# Fitting a minibinder to a protein-tyrosine-phosphatase

This site on a protein-tyrosine-phosphatase posed a mixed chemical problem. Formed largely by loops, it set aromatic rings among charged and polar groups, so a binder had to cover hydrophobic surface without stranding hydrogen-bonding partners.

Target sequence: MKKVCFVCLGNICRSPMAEFVMKSLTDELEIESRATSGWEHGHPIHEGTQGILKQYGIAYDVKKDSTKMSSDDFEYFDVIIGMDASNVENLKAMSDPKYHNKIVQFAEESVPDPWYTGDFEDTYQRVLSGCQEWVKKLT

Starting minibinder, 66 residues: QSLAERIVERMFYEMAKDGSVRSQSALKRLAKENGVPVKEMHAYMKANENKLEELYQRTKAQVEAQ

The two are predicted to dock like this:
């Protein structure tokens, strides 16, 4: 079973949304999410992301909290997917070069951070579209 | 150290001291107290994510040493 990790800055908005959207599309993958930063460590999924998941009937773990990407995580996951270009750059900066070939960007365009934009619906539509493409690639 | 950086540093200090979350309301309050538009704070934070991660870790370490 291929092991997939979605990563964004805080692991409260974009990468948890991708995690649970992806889980709703397939049961053939092990799917988790992490942060590049420690800013939100231990904080729950953002209310905006929870609201979107509820609105679209997507099950999620209400107890999931933000977790910073660890050195063990770089070895454990087969594919590490940054939600934007900055996430990919930061993942490479925080990891041994031997892991760089598994670090990739979620979509051709960076997924906007709704913490700043306030637009969780736009983020959801981009996340859904990208997850549908990733299911095809990984299964 | 710029004014925007001091504002973010204060927010990180409050988070480390109180265990509070990074929130728009805390950022808005601190920005208002210092006469800086919140939109300017957002642009600063987006442009400086790596620098601010270093600032966060340093601030957290200082609080924990108290």

All structures and binding outcomes here were computed from models of the complex, and none was measured.

Initially, binder Phe12 in helix 1 and Met45, Leu52 and Tyr56 in helix 3 gathered around target Trp39. Binder Arg22 and Gln24 met target Trp115, while binder His42, Met45 and Lys46 lay against target Tyr116. Each candidate was made from, and compared with, the best design so far, the incumbent.

## E49L and L52F

Swapping in E49L and L52F, both in helix 3, was computed to be unfavorable. Binder Glu49 had touched target Leu9 and hydrogen-bonded to target Ser86, which leucine cannot do, and phenylalanine may have crowded target Trp39. The candidate could not be placed reliably, so both explanations remained conjecture.

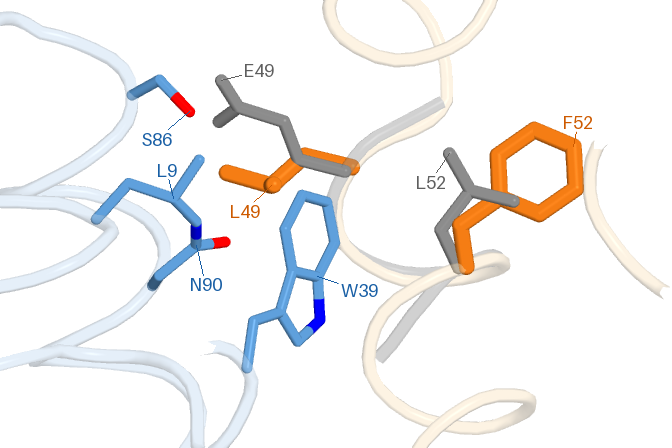
E49L and L52F laid onto the earlier pose near target Leu9, Trp39 and Ser86, with old side chains gray, new ones orange and target residues blue. Only one of the repeated predictions is pictured each time, with dashes for its possible hydrogen bonds; the text goes by what most predictions agree on, which may be fewer bonds.

## R6Q and V21L

With R6Q in helix 1 and V21L in the following loop, the candidate ranked far better and became the incumbent. Binder position 6 made no lasting contact, and Leu21 only grazed target His43, where valine had packed.

The neighboring contacts shifted, however. Binder Arg22 left target Trp39, Glu40 and Trp115 for Pro44, while the binder's Gly19 backbone and Ser23 gained hydrogen bonds to target His43 and Glu40, respectively. That rearrangement plausibly helped, though neither swap was tested alone.

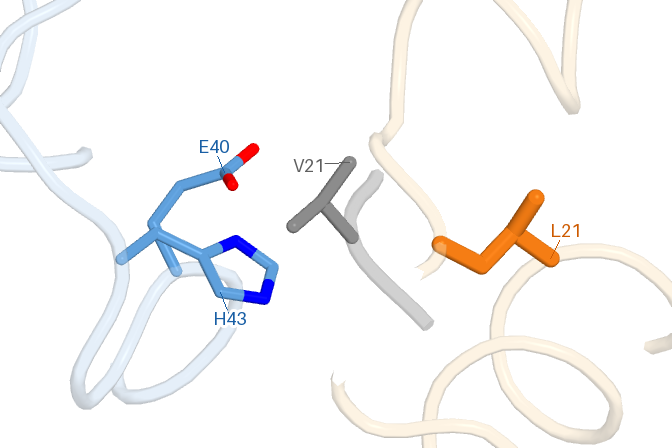
V21L beside target Glu40 and His43.

## L52A and E53Y

The calculation strongly disfavored L52A with E53Y in helix 3. Binder Ala52 still reached target Trp39, and Tyr53 still met target Ser37, but the glutamate's hydrogen bond to target Trp39 and salt bridge with target Lys68 vanished. Losing those polar partners probably mattered, as might alanine's smaller surface.

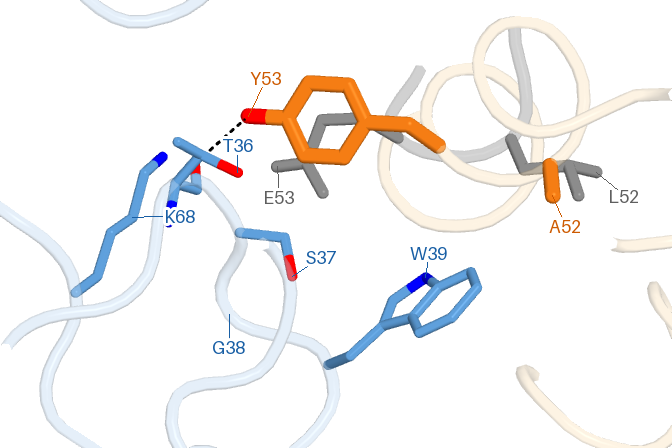
L52A and E53Y near target Ser37, Trp39 and Lys68.

## E49Y and N50Q

The helix 3 pair E49Y and N50Q scored far below the incumbent. There, binder Glu49 hydrogen-bonded to target Tyr116, despite lying near the like-charged target Asp113. Tyrosine gave up that bond for one to target Thr36 and added packing against target Trp39 and Asn90. Binder Gln50 meanwhile lost asparagine's hydrogen bond to target Asn90. The extra packing apparently could not replace the original polar arrangement.

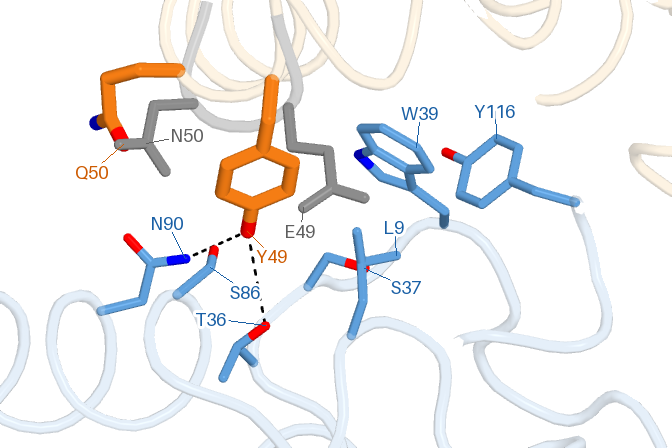
E49Y and N50Q among target Leu9, Thr36, Asn90 and Tyr116.

## G19N, N50L and Y56M

Combining G19N in the loop with N50L and Y56M in helix 3 was predicted to diminish binding. Binder Asn19 preserved the backbone bond to target His43. Binder Leu50 and Met56 rested against their old partners but lost hydrogen bonds to target Asn90 and the Gly38 backbone, respectively. Those losses may have outweighed a new bond from binder Glu49 to target Asn90.

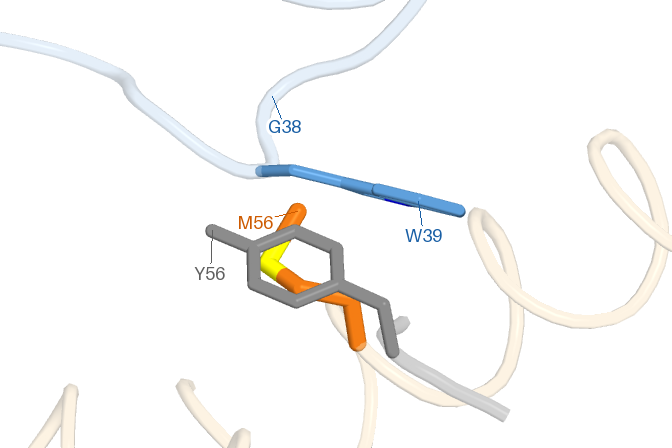
Y56M beside target Gly38 and Trp39.

## M45F and K46F

Placing phenylalanines in helix 3 through M45F and K46F produced a candidate that ranked far worse. Binder Met45 had spanned target Trp39, Trp115 and Tyr116, whereas Phe45 missed Trp115. Binder Phe46 stayed on target Tyr116, but binder Gln24 and Tyr56 lost hydrogen bonds. Rigid rings perhaps fitted this aromatic cluster less well than flexible chains.

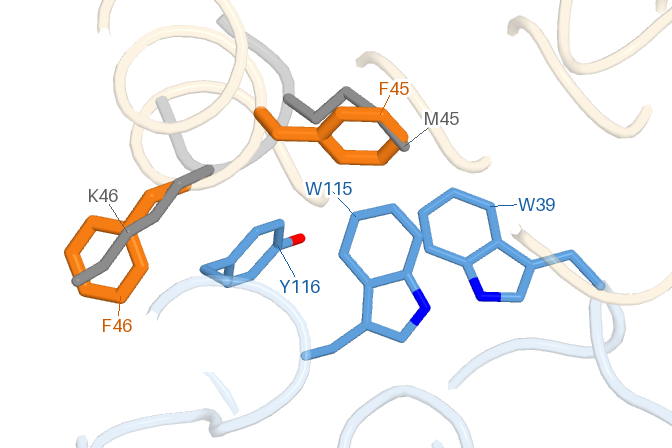
M45F and K46F against target Trp39, Trp115 and Tyr116.

## L27K, M45V and K46I

L27K in helix 2, together with M45V and K46I, was computed to be very unfavorable. The binder adopted a different pose, with its residue 27 moving from target Trp115 to Trp39. Binder Val45 retained only target Trp39, and Ile46 had no stable partner. These short, beta-branched side chains, which also suit helices less well, may have been unable to hold target Tyr116.

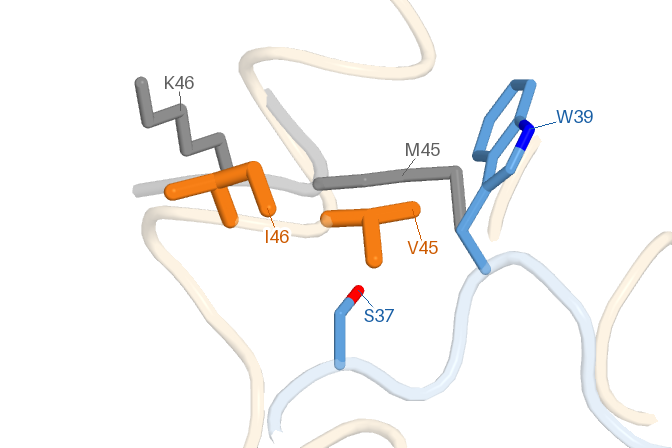
M45V and K46I near target Ser37 and Trp39, with the old binder laid onto the new pose.

## S23W and L27F

The candidate carrying S23W and L27F in helix 2 scored below the incumbent. Binder Trp23 spread across target Trp39, Glu40, Trp115 and Tyr116 but lacked serine's hydrogen bond to Trp115, and Phe27 lost leucine's contact with that ring. Binder Arg22 and Gln24 engaged target Glu40, while links to target His43, Pro44 and His46 disappeared. The added bulk seemed to unseat the binder's loop.

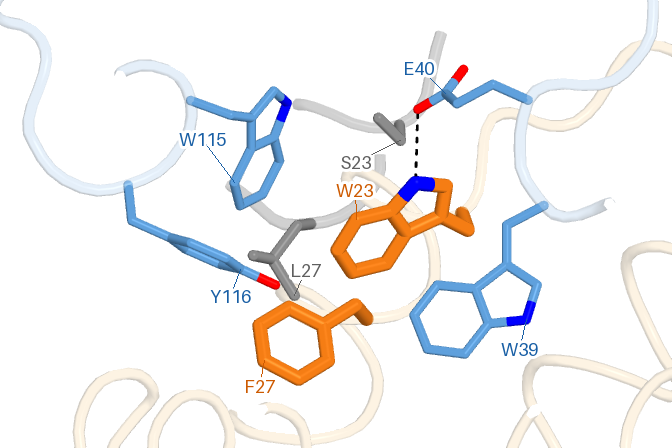
S23W and L27F near target Trp39, Glu40, Trp115 and Tyr116.

## H42Y, K46L and E49A

Changing helix 3 with H42Y, K46L and E49A was predicted to diminish binding sharply. Binder Tyr42 gained a hydrogen bond to target Asp113, but Leu46 moved from target Tyr116 to Leu9 and Ser86, and Ala49 lost glutamate's bond to target Tyr116. The binder's loop also released target His43 and Pro44, suggesting that local gains came at the expense of the overall fit.

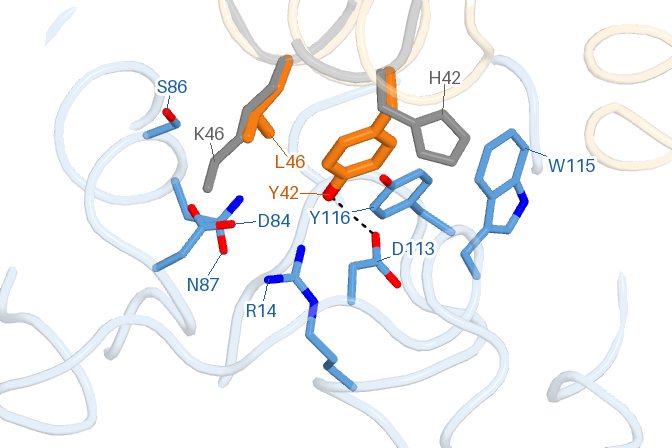
H42Y and K46L near target Ser86, Asp113 and Tyr116, with the old binder laid onto the new pose.

## G19P and Q57E

G19P in the loop and Q57E in helix 3 were favored by the calculation, and both were carried forward. Binder Gln57 had only brushed target Lys68, whereas glutamate formed a salt bridge with it. Binder Pro19 kept the backbone hydrogen bond to target His43 and may have stiffened the loop. Either effect could have contributed.

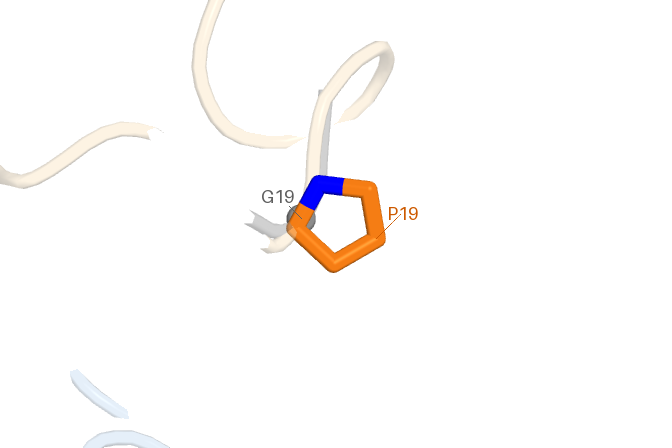
G19P, with no target residue close enough to be drawn.

## F12V, R22K and E49Y

A candidate with F12V in helix 1, R22K in the loop and E49Y in helix 3 ranked far worse. Binder Val12 still touched target Trp39, while Lys22 traded arginine's hold on target Pro44 for a salt bridge with target Glu47. Binder Tyr49 again bonded to target Thr36 instead of Tyr116, and binder Glu57 lost its salt bridge. The recurrence cast suspicion on E49Y without isolating it.

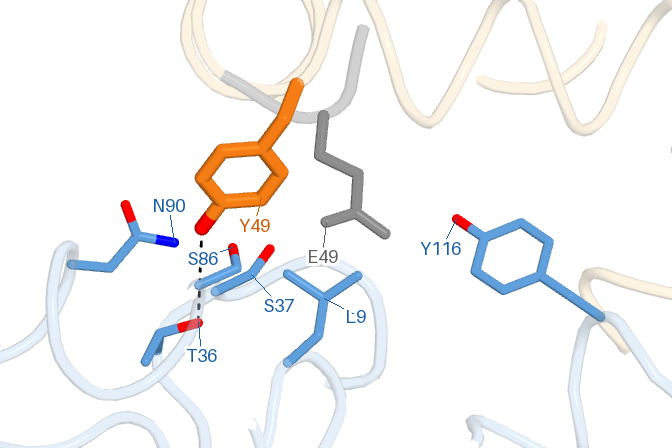
E49Y among target Leu9, Thr36, Ser37 and Tyr116.

## L21R, Q24D and E49D

The calculation disfavored L21R, Q24D and E49D together. Binder Arg21 remained peripheral, and Asp24 in helix 2 kept a hydrogen bond to target His46 but lost the one to the target's Trp115 backbone. Binder Asp49 no longer bonded to target Tyr116. Each aspartate was a methylene shorter than its predecessor, so insufficient reach was a reasonable explanation.

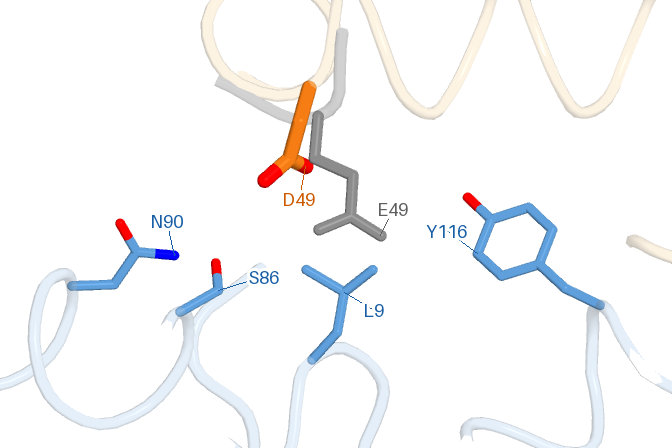
E49D near target Leu9, Ser86, Asn90 and Tyr116.

## M45Q, K46I and E53I

M45Q, K46I and E53I, all in helix 3, scored far below the incumbent. No dependable pose emerged, so the new contacts were unknown. Chemically, the swaps put a polar amide where methionine had met the target's aromatic rings, shortened a chain lying on target Tyr116 and removed a charge paired with target Lys68.

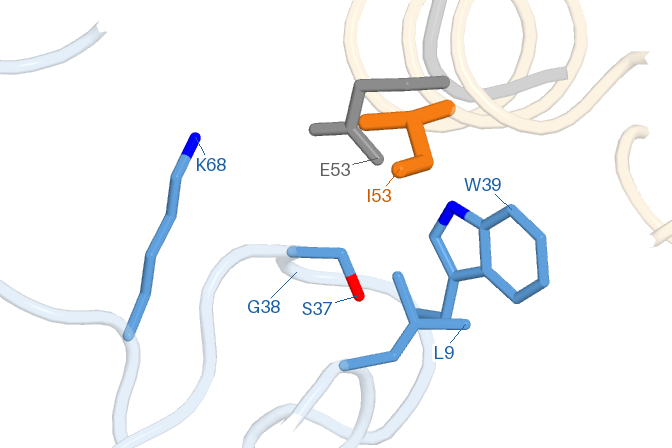
E53I laid onto the earlier pose near target Ser37, Trp39 and Lys68.

## A4E, H42L and E54L

A4E in helix 1 with H42L and E54L in helix 3 was predicted to boost binding, giving a new incumbent. Binder Leu42 kept histidine's packing against target Trp115 and Tyr116 while losing its hydrogen bond to the latter's backbone, and binder Arg22 gained contact with target His43. Binder positions 4 and 54 had no persistent target partners. Leucine may have suited the rings better, but the contacts did not clearly explain the gain.

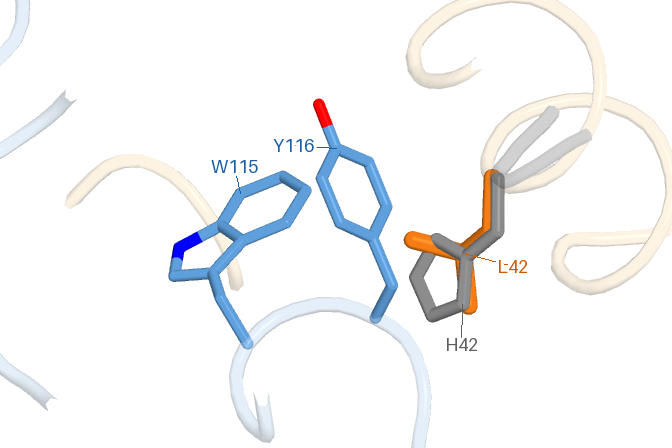
H42L against target Trp115 and Tyr116.

## L21Y and Y56M

Pairing L21Y in the loop with Y56M in helix 3 was computed to be strongly unfavorable. Binder Tyr21, like leucine, hardly met target His43. Binder Met56 again preserved packing but lost the hydrogen bond to the target's Gly38 backbone, and binder Glu57 lost its salt bridge with target Lys68. Both candidates bearing Y56M thus suggested a role for the tyrosine, although each carried other swaps.

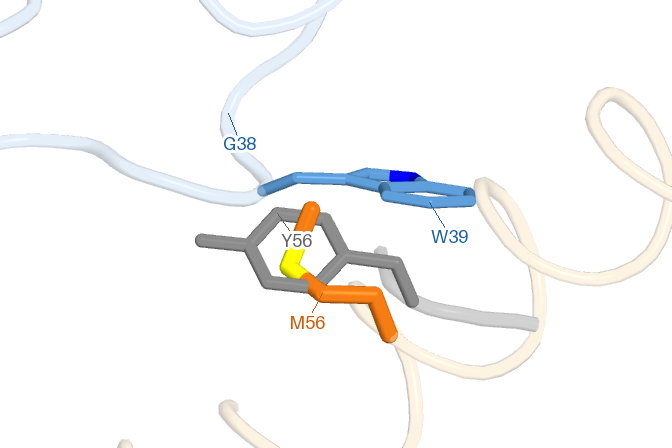
Y56M next to target Gly38 and Trp39.

## L21E, R22K and E49R

The loop swaps L21E and R22K, joined by E49R in helix 3, ranked far worse. Binder Glu21 gained a backbone bond to target His43, but Lys22 lost arginine's packing against target His43 and Pro44. Binder Arg49 bonded to target Ser86 instead of Tyr116 and approached target Arg14, so reversing the charge probably just exchanged one repulsion for another.

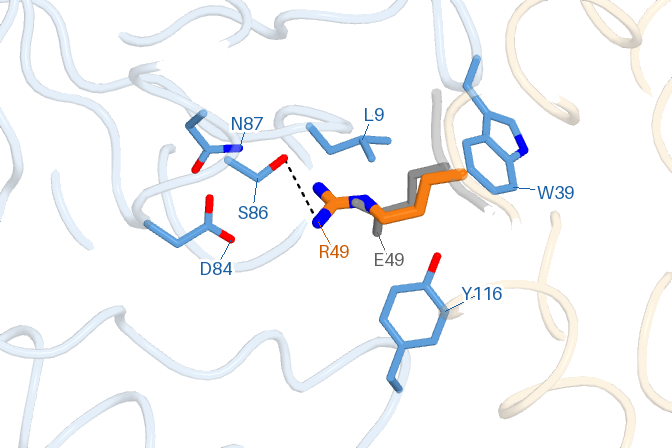
E49R among target Leu9, Asp84, Ser86 and Tyr116.

## The design with A4E, R6Q, G19P, V21L, H42L, E54L and Q57E

The best design overall carried these seven swaps. It ranked far better than the start, and its interface was predicted with confidence.

Final sequence: QSLEEQIVERMFYEMAKDPSLRSQSALKRLAKENGVPVKEMLAYMKANENKLELLYERTKAQVEAQ

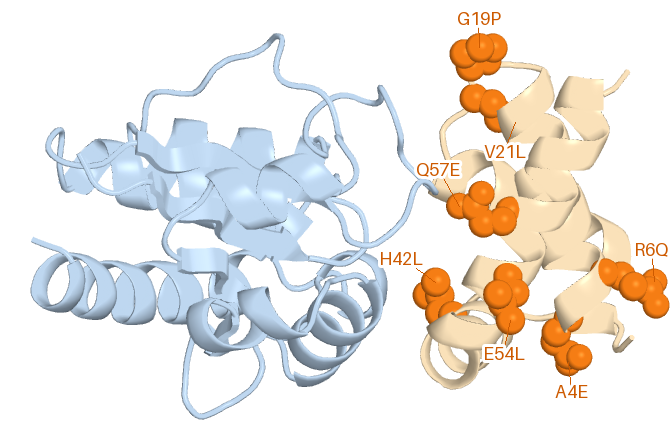
The whole final complex, with the target pale blue, the binder pale orange and side chains that differ from the start as orange spheres.

## What this target wants from a binder

The predictions favored hydrophobic cover for the target's aromatic rings: binder Phe12, Met45, Leu52 and Tyr56 around target Trp39, and binder Leu42, the flexible Met45 and the long chain of Lys46 along target Trp115 and Tyr116.

Around that core, they favored polar groups with suitable reach. Binder Glu49 bonded to target Tyr116, binder Glu53 and Glu57 paired with target Lys68, and binder Tyr56 bonded to the target's Gly38 backbone. Binder Pro19 and Arg22 held the target loop at His43 and Pro44, while the binder's small Ser23 and longer Gln24 supplied hydrogen bonds among target Glu40, His46 and Trp115.

The predictions disfavored candidates that replaced binder Met45, Lys46, Glu49, Glu53 or Tyr56, or added aromatic bulk at the interface, even when new contacts appeared. Because swaps always came in groups, these preferences remained inferences for any single position.